Student: The target is glutathione peroxidase, with this sequence: MLARLAGIGSALGLLSTTARAMSSRTIYDYSAKDVDGKDVSLSKYKGYAVIIVNVASECGFTKSNYTQLKEVLEKYRDSGLRIAAFPCNQFGGQEPGCELDIKEFVTKKYEFEPDLYGKVEVNGNNAHPLYKFLKEEQGGTITNAIKWNFTKFLVDRDGHVVKRYSPQTQPKDMVKDIETILNGAKV

The starting minibinder is: QYLDDDLADYFFIFFLLLEILGIKPSPKKNGEIEEEIMKFYKERPEGITAEQFAKFQEDLIKKL

Modelled complex:
């Protein structure tokens, strides 16, 4: 059945309804516990561009990602960028520590101060609702599952998830897209 | 048909295979596996066939 047949008018308004539902969905409907265990509504990000990233302290990608995310955040924070970092132990067991250990590692070793959340699952039946939503909005290659540590999602100032980046994409390579959003254009 | 060229897909597929086989390496060993997969991927900028990846997986599992 072809997508063009679904576009025929009359009783086939499903395409318009589906597009509206997908385009109206935002991160603002979700909440998560921060690294200190406090419930936080993601509506706090209204008006901000946001990088959402699953992180791990013991991954081969950790040094480059934390160093560059720090640099990107420092450059664009005052222009309206925020970074929401979600520790996750599902990839190689590379985030085994408790939230206090994770917080100390990020802040002391890398002097990196993102919005650090509590440890979550990102795949499987117990995946955090935010990550189920992110995967629906921006799928991956082959499957929509999160594939490894340091998968990034970019969120515009209205809370829409506009792009997904593989772990091998360096944070510095997101800068053009970030600037586009901060200047009020579409990515 | 070629696998996608995203490095993360090779991590995902290999570690899914380990899970299916019931193999659970230590975090240190998982880091070594990650390095092996990165090396395999970077050495083949022209792309990786399914046969190449299957042979690589077989050889790496034997070392575990």
């Amino acid at each position: 059945m072809l997508a063009r047949l679904a576009g025929i008018g009359s009783a086939l308004g499903l395409l318009s309804t589906t597009a509206r539902a997908m385009s109206s969905r935002t991160i603002y409907d979700y909440s998560a516990k921060d690294v200190d265990g406090k419930d936080v509504s993601l509506s706090k990000y209204k008006g901000y561009a946001v990088i959402i990233v699953n992180v791990a302290s013991e991954c081969g990608f950790t040094k480059s990602n934390y160093t560059q995310l720090k640099e990107v955040l420092e450059k664009y924070r005052d222009s309206g960028l925020r970074i929401a970092a979600f520790p996750c132990n599902q990839f190689g067991g590379q985030e085994p520590g408790c939230e206090l250990d994770i917080k100390e590692f990020v802040t002391k070793k890398y002097e990196f101060e993102p919005d650090l959340y509590g440890k979550v699952e990102v795949n499987g039946n117990n995946a955090h609702p935010l990550y189920k939503f992110l995967k629906e909005e921006q799928g991956g290659t082959i499957t929509n599952a999160i594939k490894w540590n340091f998968t990034k999602f970019l969120v515009d100032r209205d809370g829409h998830v506009v792009k997904r980046y593989s772990p091998q994409t360096q944070p510095k390579d997101m800068v053009k897209d970030i600037e586009t959003i901060l200047n009020g254009a579409k990515v | 048909q070629y696998l996608d060229d995203d490095l993360a897909d090779y991590f995902f597929i290999f570690f899914l295979l380990l899970e299916i086989l019931g193999i659970k390496p230590s975090p240190k060993k998982n880091g070594e596996i990650e390095e092996e997969i990165m090396k395999f991927y970077k050495e083949r900028p022209e792309g990786i066939t399914a046969e190449q990846f299957a042979k690589f997986q077989e050889d790496l599992i034997k070392k575990l």

Tutor: Every structure and outcome here is a computed prediction, not a laboratory measurement.

Student: What happens to binding if the binder takes D6G, F15D and Y41F together?

Tutor: It is predicted to weaken, so the starting design stays. Neither version has a reliable placement on the target, so contacts can't explain the drop, and no single edit can be blamed.

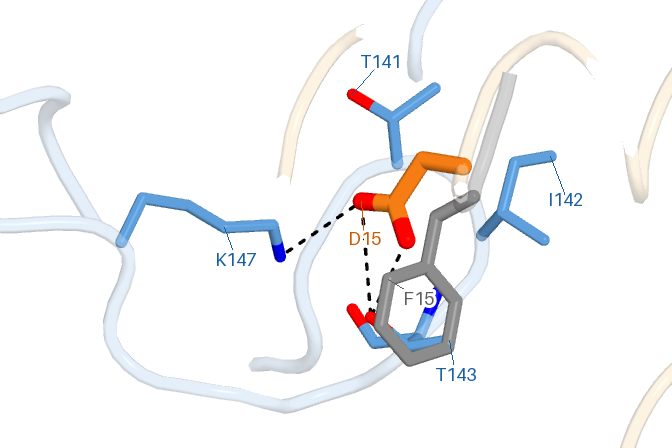
The binder's F15D edit near target Thr141, Ile142 and Lys147, with the old side chain gray, the new one orange and target residues blue. In every panel, a dashed line is a polar contact in that particular model; a bond that most other predictions lack is treated as absent in the text.

Student: Would an N30Y variant bind less well than the starting design?

Tutor: Yes, less well in the prediction, and it is dropped. With either asparagine or tyrosine here, the binder's position is too uncertain to say why.

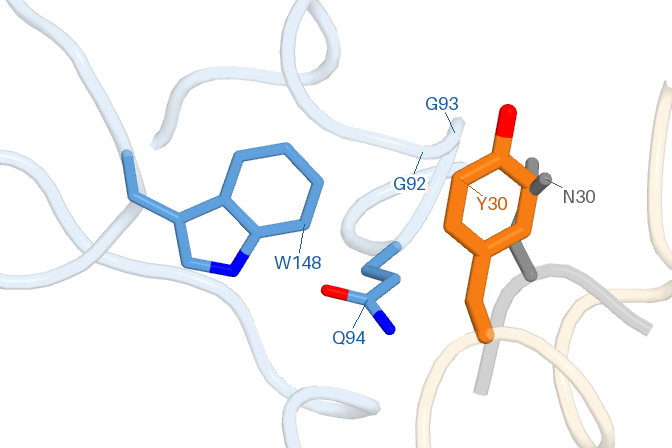
N30Y beside target Gly92, Gly93, Gln94 and Trp148.

Student: Is binding gained or reduced with F12Y?

Tutor: Neither; predicted binding is about the same. Adding a hydroxyl to this ring in the binder's first helix leaves the docking unresolved, and Phe12 stays.

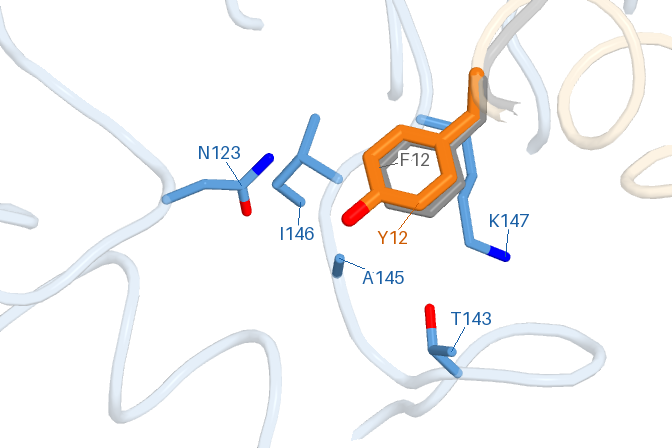
F12Y near target Ala145, Ile146 and Lys147.

Student: Does N30Q improve recognition of the target?

Tutor: No, modelled recognition worsens, so we keep the starting design. Glutamine lengthens the amide side chain, but there is still no dependable interface to interpret.

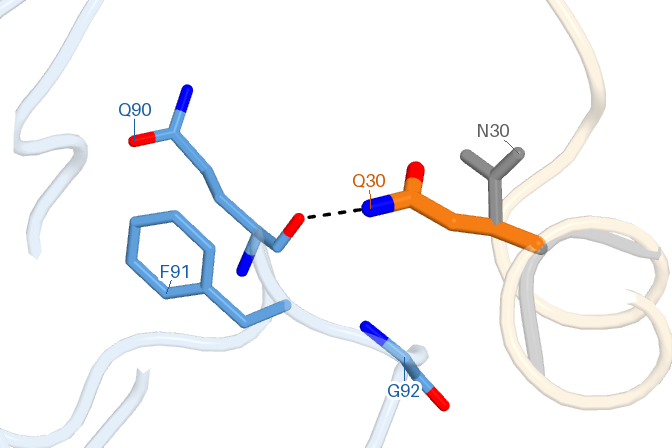
N30Q with target Gln90, Phe91 and Gly92.

Student: Is a variant combining D4T, F11L and N30Y a stronger binder?

Tutor: Yes, it is predicted to be stronger, and it becomes the best design so far. The binder now has a well-defined position. Its Leu11, in the first helix, rests against target Trp148; Tyr30, in the second, lies on target Gly92; and Thr4, in a loop, just grazes target Thr141. N30Y was unfavorable alone, so the credit goes to the combination.

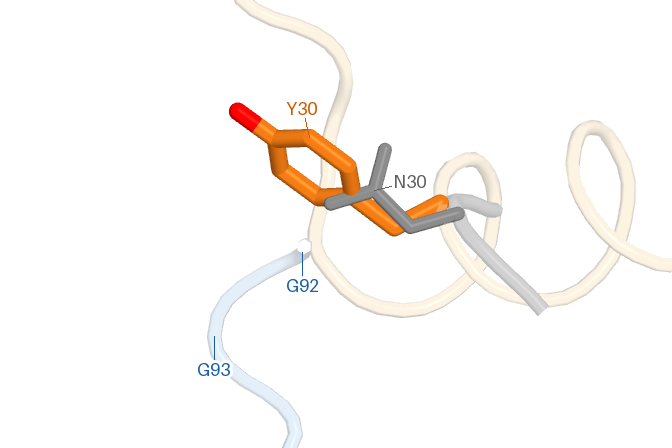
N30Y, one of three combined edits, beside target Gly92 and Gly93.

Student: What happens to binding if we try F12Y on this new design?

Tutor: Nothing much, by the prediction. Either ring sits against target Ala145 and Lys147, and the hydroxyl finds no new partner. Phe12 is retained.

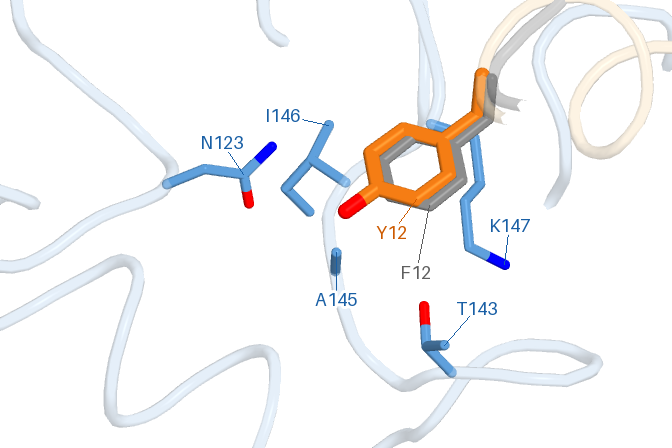
F12Y with target Asn123, Ala145 and Lys147.

Student: Would E34D bind less well than the best design so far?

Tutor: Yes, it is expected to. Glu34, in the binder's second helix, hydrogen-bonds to the backbone of target Gly60 and to Trp148, and also leans on that tryptophan. With aspartate, the placement becomes uncertain. The charge is the same but the side chain is a carbon shorter, suggesting that reach matters. Glu34 stays.

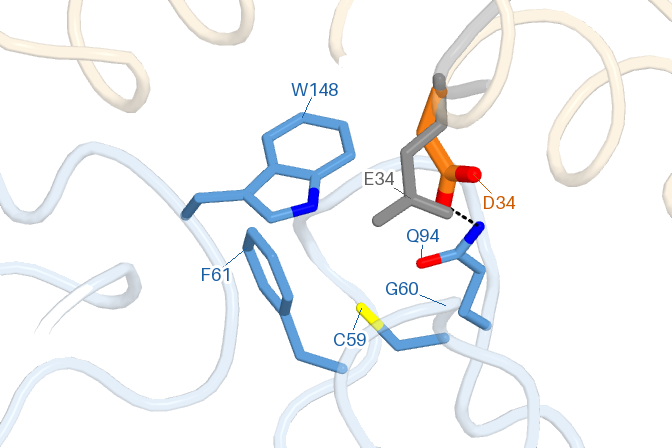
E34D near target Gly60, Gln94 and Trp148.

Student: Is binding gained or reduced with E34M?

Tutor: Neither; computed binding is roughly unchanged. Methionine gives up the hydrogen bonds but nestles against target Cys59 and Trp148. A long nonpolar side chain may make up in packing what it loses in polar contacts. We continue with Glu34.

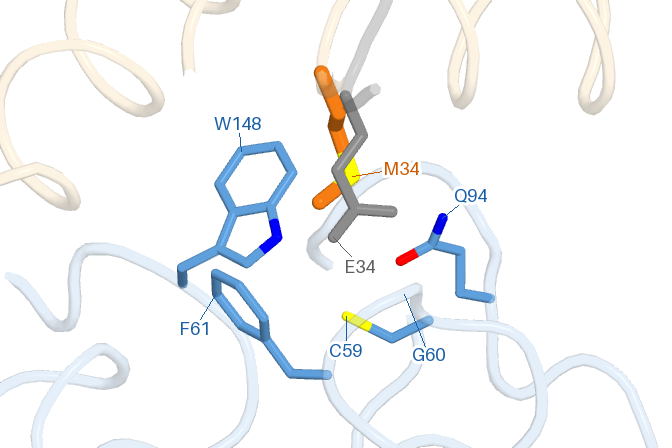
E34M beside target Cys59, Gly60 and Trp148.

Student: Does D5E give better recognition?

Tutor: No, predicted recognition is essentially unaffected, and Asp5 remains. Either acid in this binder loop only brushes target Gln168, so extra length probably has little to act on.

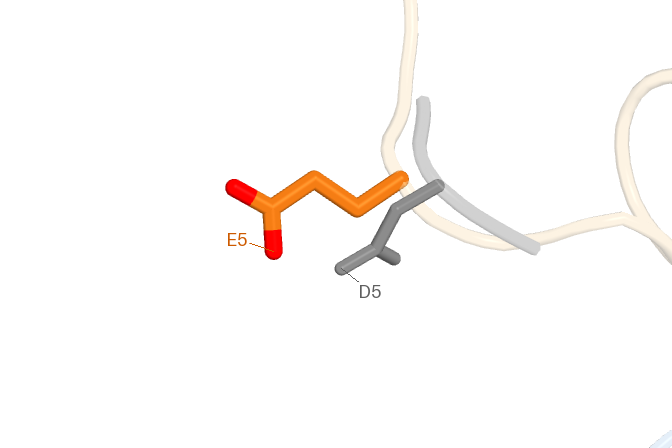
D5E, with no target residue close enough to be drawn.

Student: Is the F12L variant a stronger binder?

Tutor: Yes, stronger in the prediction, and the edit is kept. Phe12 lay against target Ala145 and Lys147, whereas the smaller leucine meets Lys147 and Trp148. Elsewhere, binder Asp5 gains a backbone hydrogen bond to target Gln168, Asp6 a salt bridge with target Lys147, and Leu7 a contact with target Pro167. Binder Asp9 loses its hold on target Thr141 and Ile142. The benefit may come from this wider rearrangement.

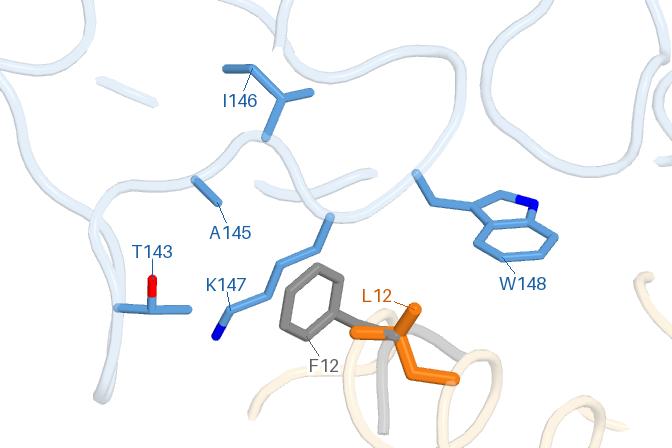
F12L near target Ala145, Lys147 and Trp148.

Student: What happens to binding if we go with F15M?

Tutor: Predicted binding improves greatly, making this the best design so far. Phe15, in the first helix, touched target Trp148; methionine reaches both Trp148 and Phe91. Its flexible chain may fit those aromatic rings better than a rigid ring does.

The whole binder also shifts. Its Asp9 regains the hydrogen bond to target Thr141, and its Pro27 settles on target Gly93 and makes a backbone hydrogen bond to Gln94. In exchange, binder Asp5 loses its bond to target Gln168, and Leu7 leaves target Phe61 and Pro167.

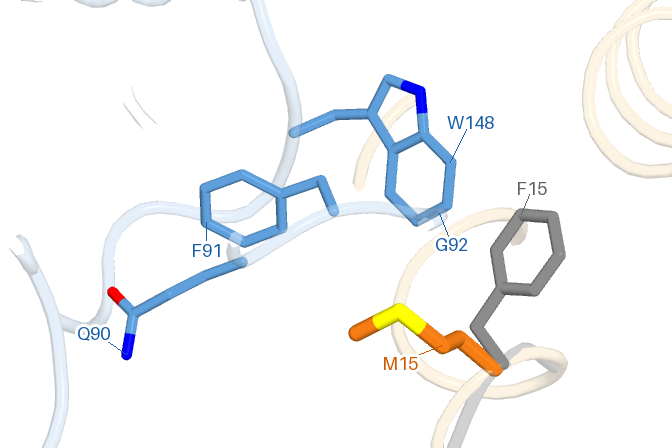
F15M with target Phe91, Gly92 and Trp148.

Student: Would L7Y bind less well than that design?

Tutor: Yes, less well as modelled, so Leu7 stays. This first-helix leucine rests on target Gln168 and makes a backbone hydrogen bond to it. Tyrosine touches both Gln168 and target Phe61 but loses the bond, perhaps because its bulk displaces the backbone.

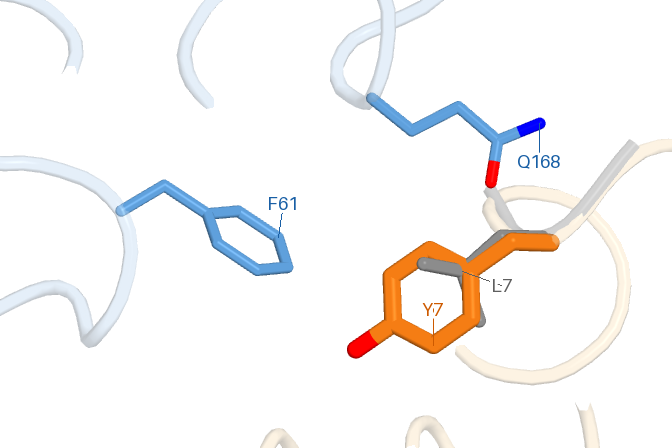
L7Y beside target Phe61 and Gln168.

Student: Is binding gained or reduced with E34N?

Tutor: Sharply reduced, in the prediction. Binder Glu34 now hydrogen-bonds to target Gln94 as well as the Gly60 backbone and Trp148. With asparagine, no clear binding position emerges. Like aspartate, it is probably too short for a gap that glutamate and methionine can span. Glu34 is kept.

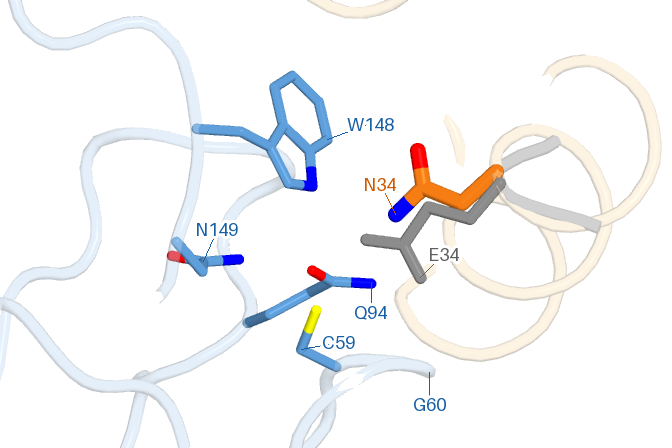
E34N near target Gly60, Gln94 and Trp148.

Student: Does L12Y improve recognition of the target?

Tutor: Yes, predicted recognition improves, and Tyr12 is carried forward. Leucine was by now touching only target Lys147, while tyrosine spreads across Phe91, Ala145 and Lys147, though binder Asp9 stops packing against that lysine. Earlier, tyrosine merely matched phenylalanine, which leucine beat. The shift accompanying F15M may have put a ring here within reach of target Phe91.

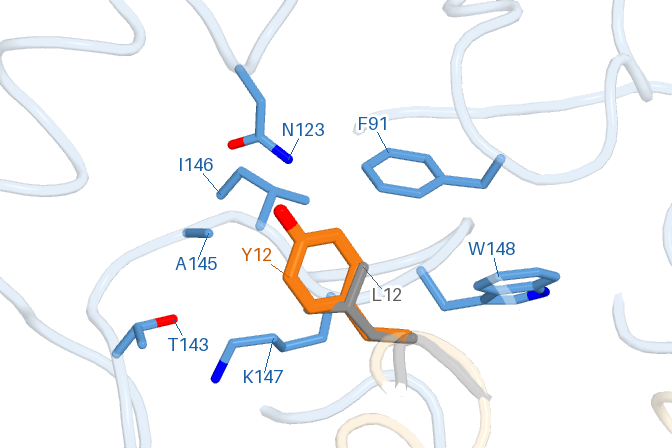
L12Y with target Phe91, Ala145 and Lys147.

Student: Is the L11R variant a stronger binder?

Tutor: No, it is predicted to be far weaker, and is discarded. Binder Leu11 sits against target Phe61 and Trp148, and with arginine the docking is no longer reliable. A long, charged side chain is probably costly to bury against those rings.

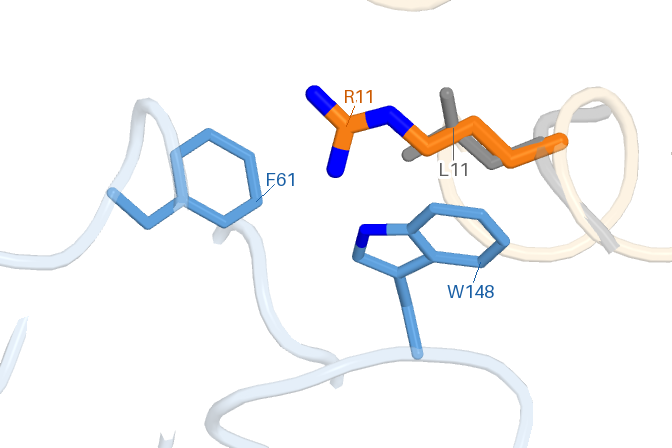
L11R beside target Phe61 and Trp148.

Student: What happens to binding with Y30F?

Tutor: It is expected to weaken, so Tyr30 stays. Both rings lie against target Gly92 and Trp148. The hydroxyl seems to matter, but the contacts don't show why.

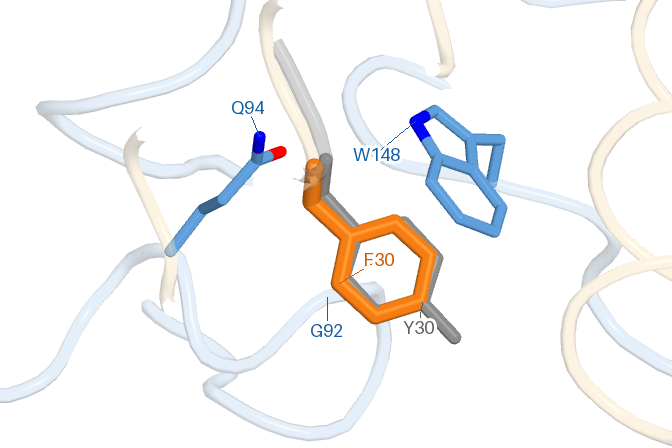
Y30F near target Gly92, Gln94 and Trp148.

Student: Would D6T bind less well than the best design so far?

Tutor: Yes, computed binding is weaker, and Asp6 remains. In this design the loop aspartate hydrogen-bonds to target Ser166, whereas threonine only skims target Gln168. Losing that bond is a plausible cause.

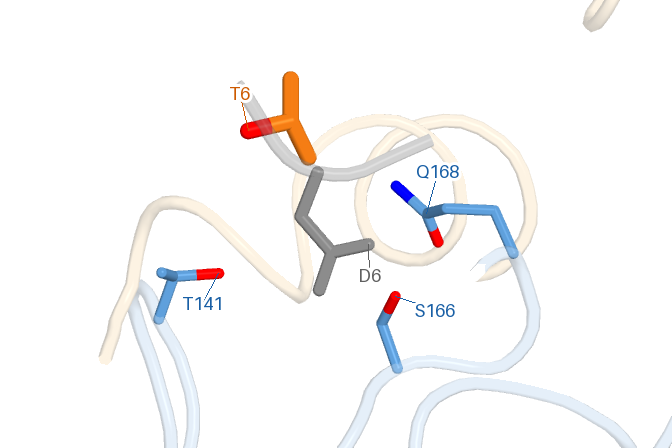
D6T with target Thr141, Ser166 and Gln168.

Student: Which design comes out best overall?

Tutor: The one carrying D4T, F11L, F12Y, F15M and N30Y relative to the start. It has a confidently modelled interface and is predicted to bind far better than the starting design. Its sequence is: QYLTDDLADYLYIFMLLLEILGIKPSPKKYGEIEEEIMKFYKERPEGITAEQFAKFQEDLIKKL

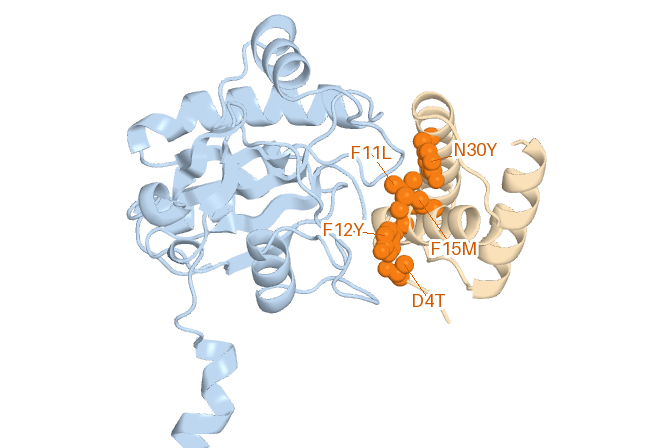
The whole final complex, with the target pale blue, the binder pale orange and side chains that differ from the start as orange spheres.

Student: So what does this target want from a binder?

Tutor: The predictions favor nonpolar packing around its Trp148, Phe61 and Phe91. The binder's first helix supplies this with leucine at 11, flexible methionine at 15 and, once Met15 is present, tyrosine at 12. On the second helix, they favor tyrosine over phenylalanine at 30 and a long side chain at 34, where glutamate offers hydrogen bonds and methionine did about as well in an earlier design.

Polar contacts surround that core. Binder Asp6 bonds to target Ser166, and binder Asp9 bonds to target Thr141 and pairs with the charge of Lys147. Backbone hydrogen bonds link binder Leu7 to target Gln168 and binder Pro27 to target Gln94.

The predictions argue against arginine at binder position 11, short polar side chains at 34, tyrosine at 7 and threonine at 6. They also favor revisiting a position after the binder shifts, since a side chain that adds nothing in one arrangement can help in another.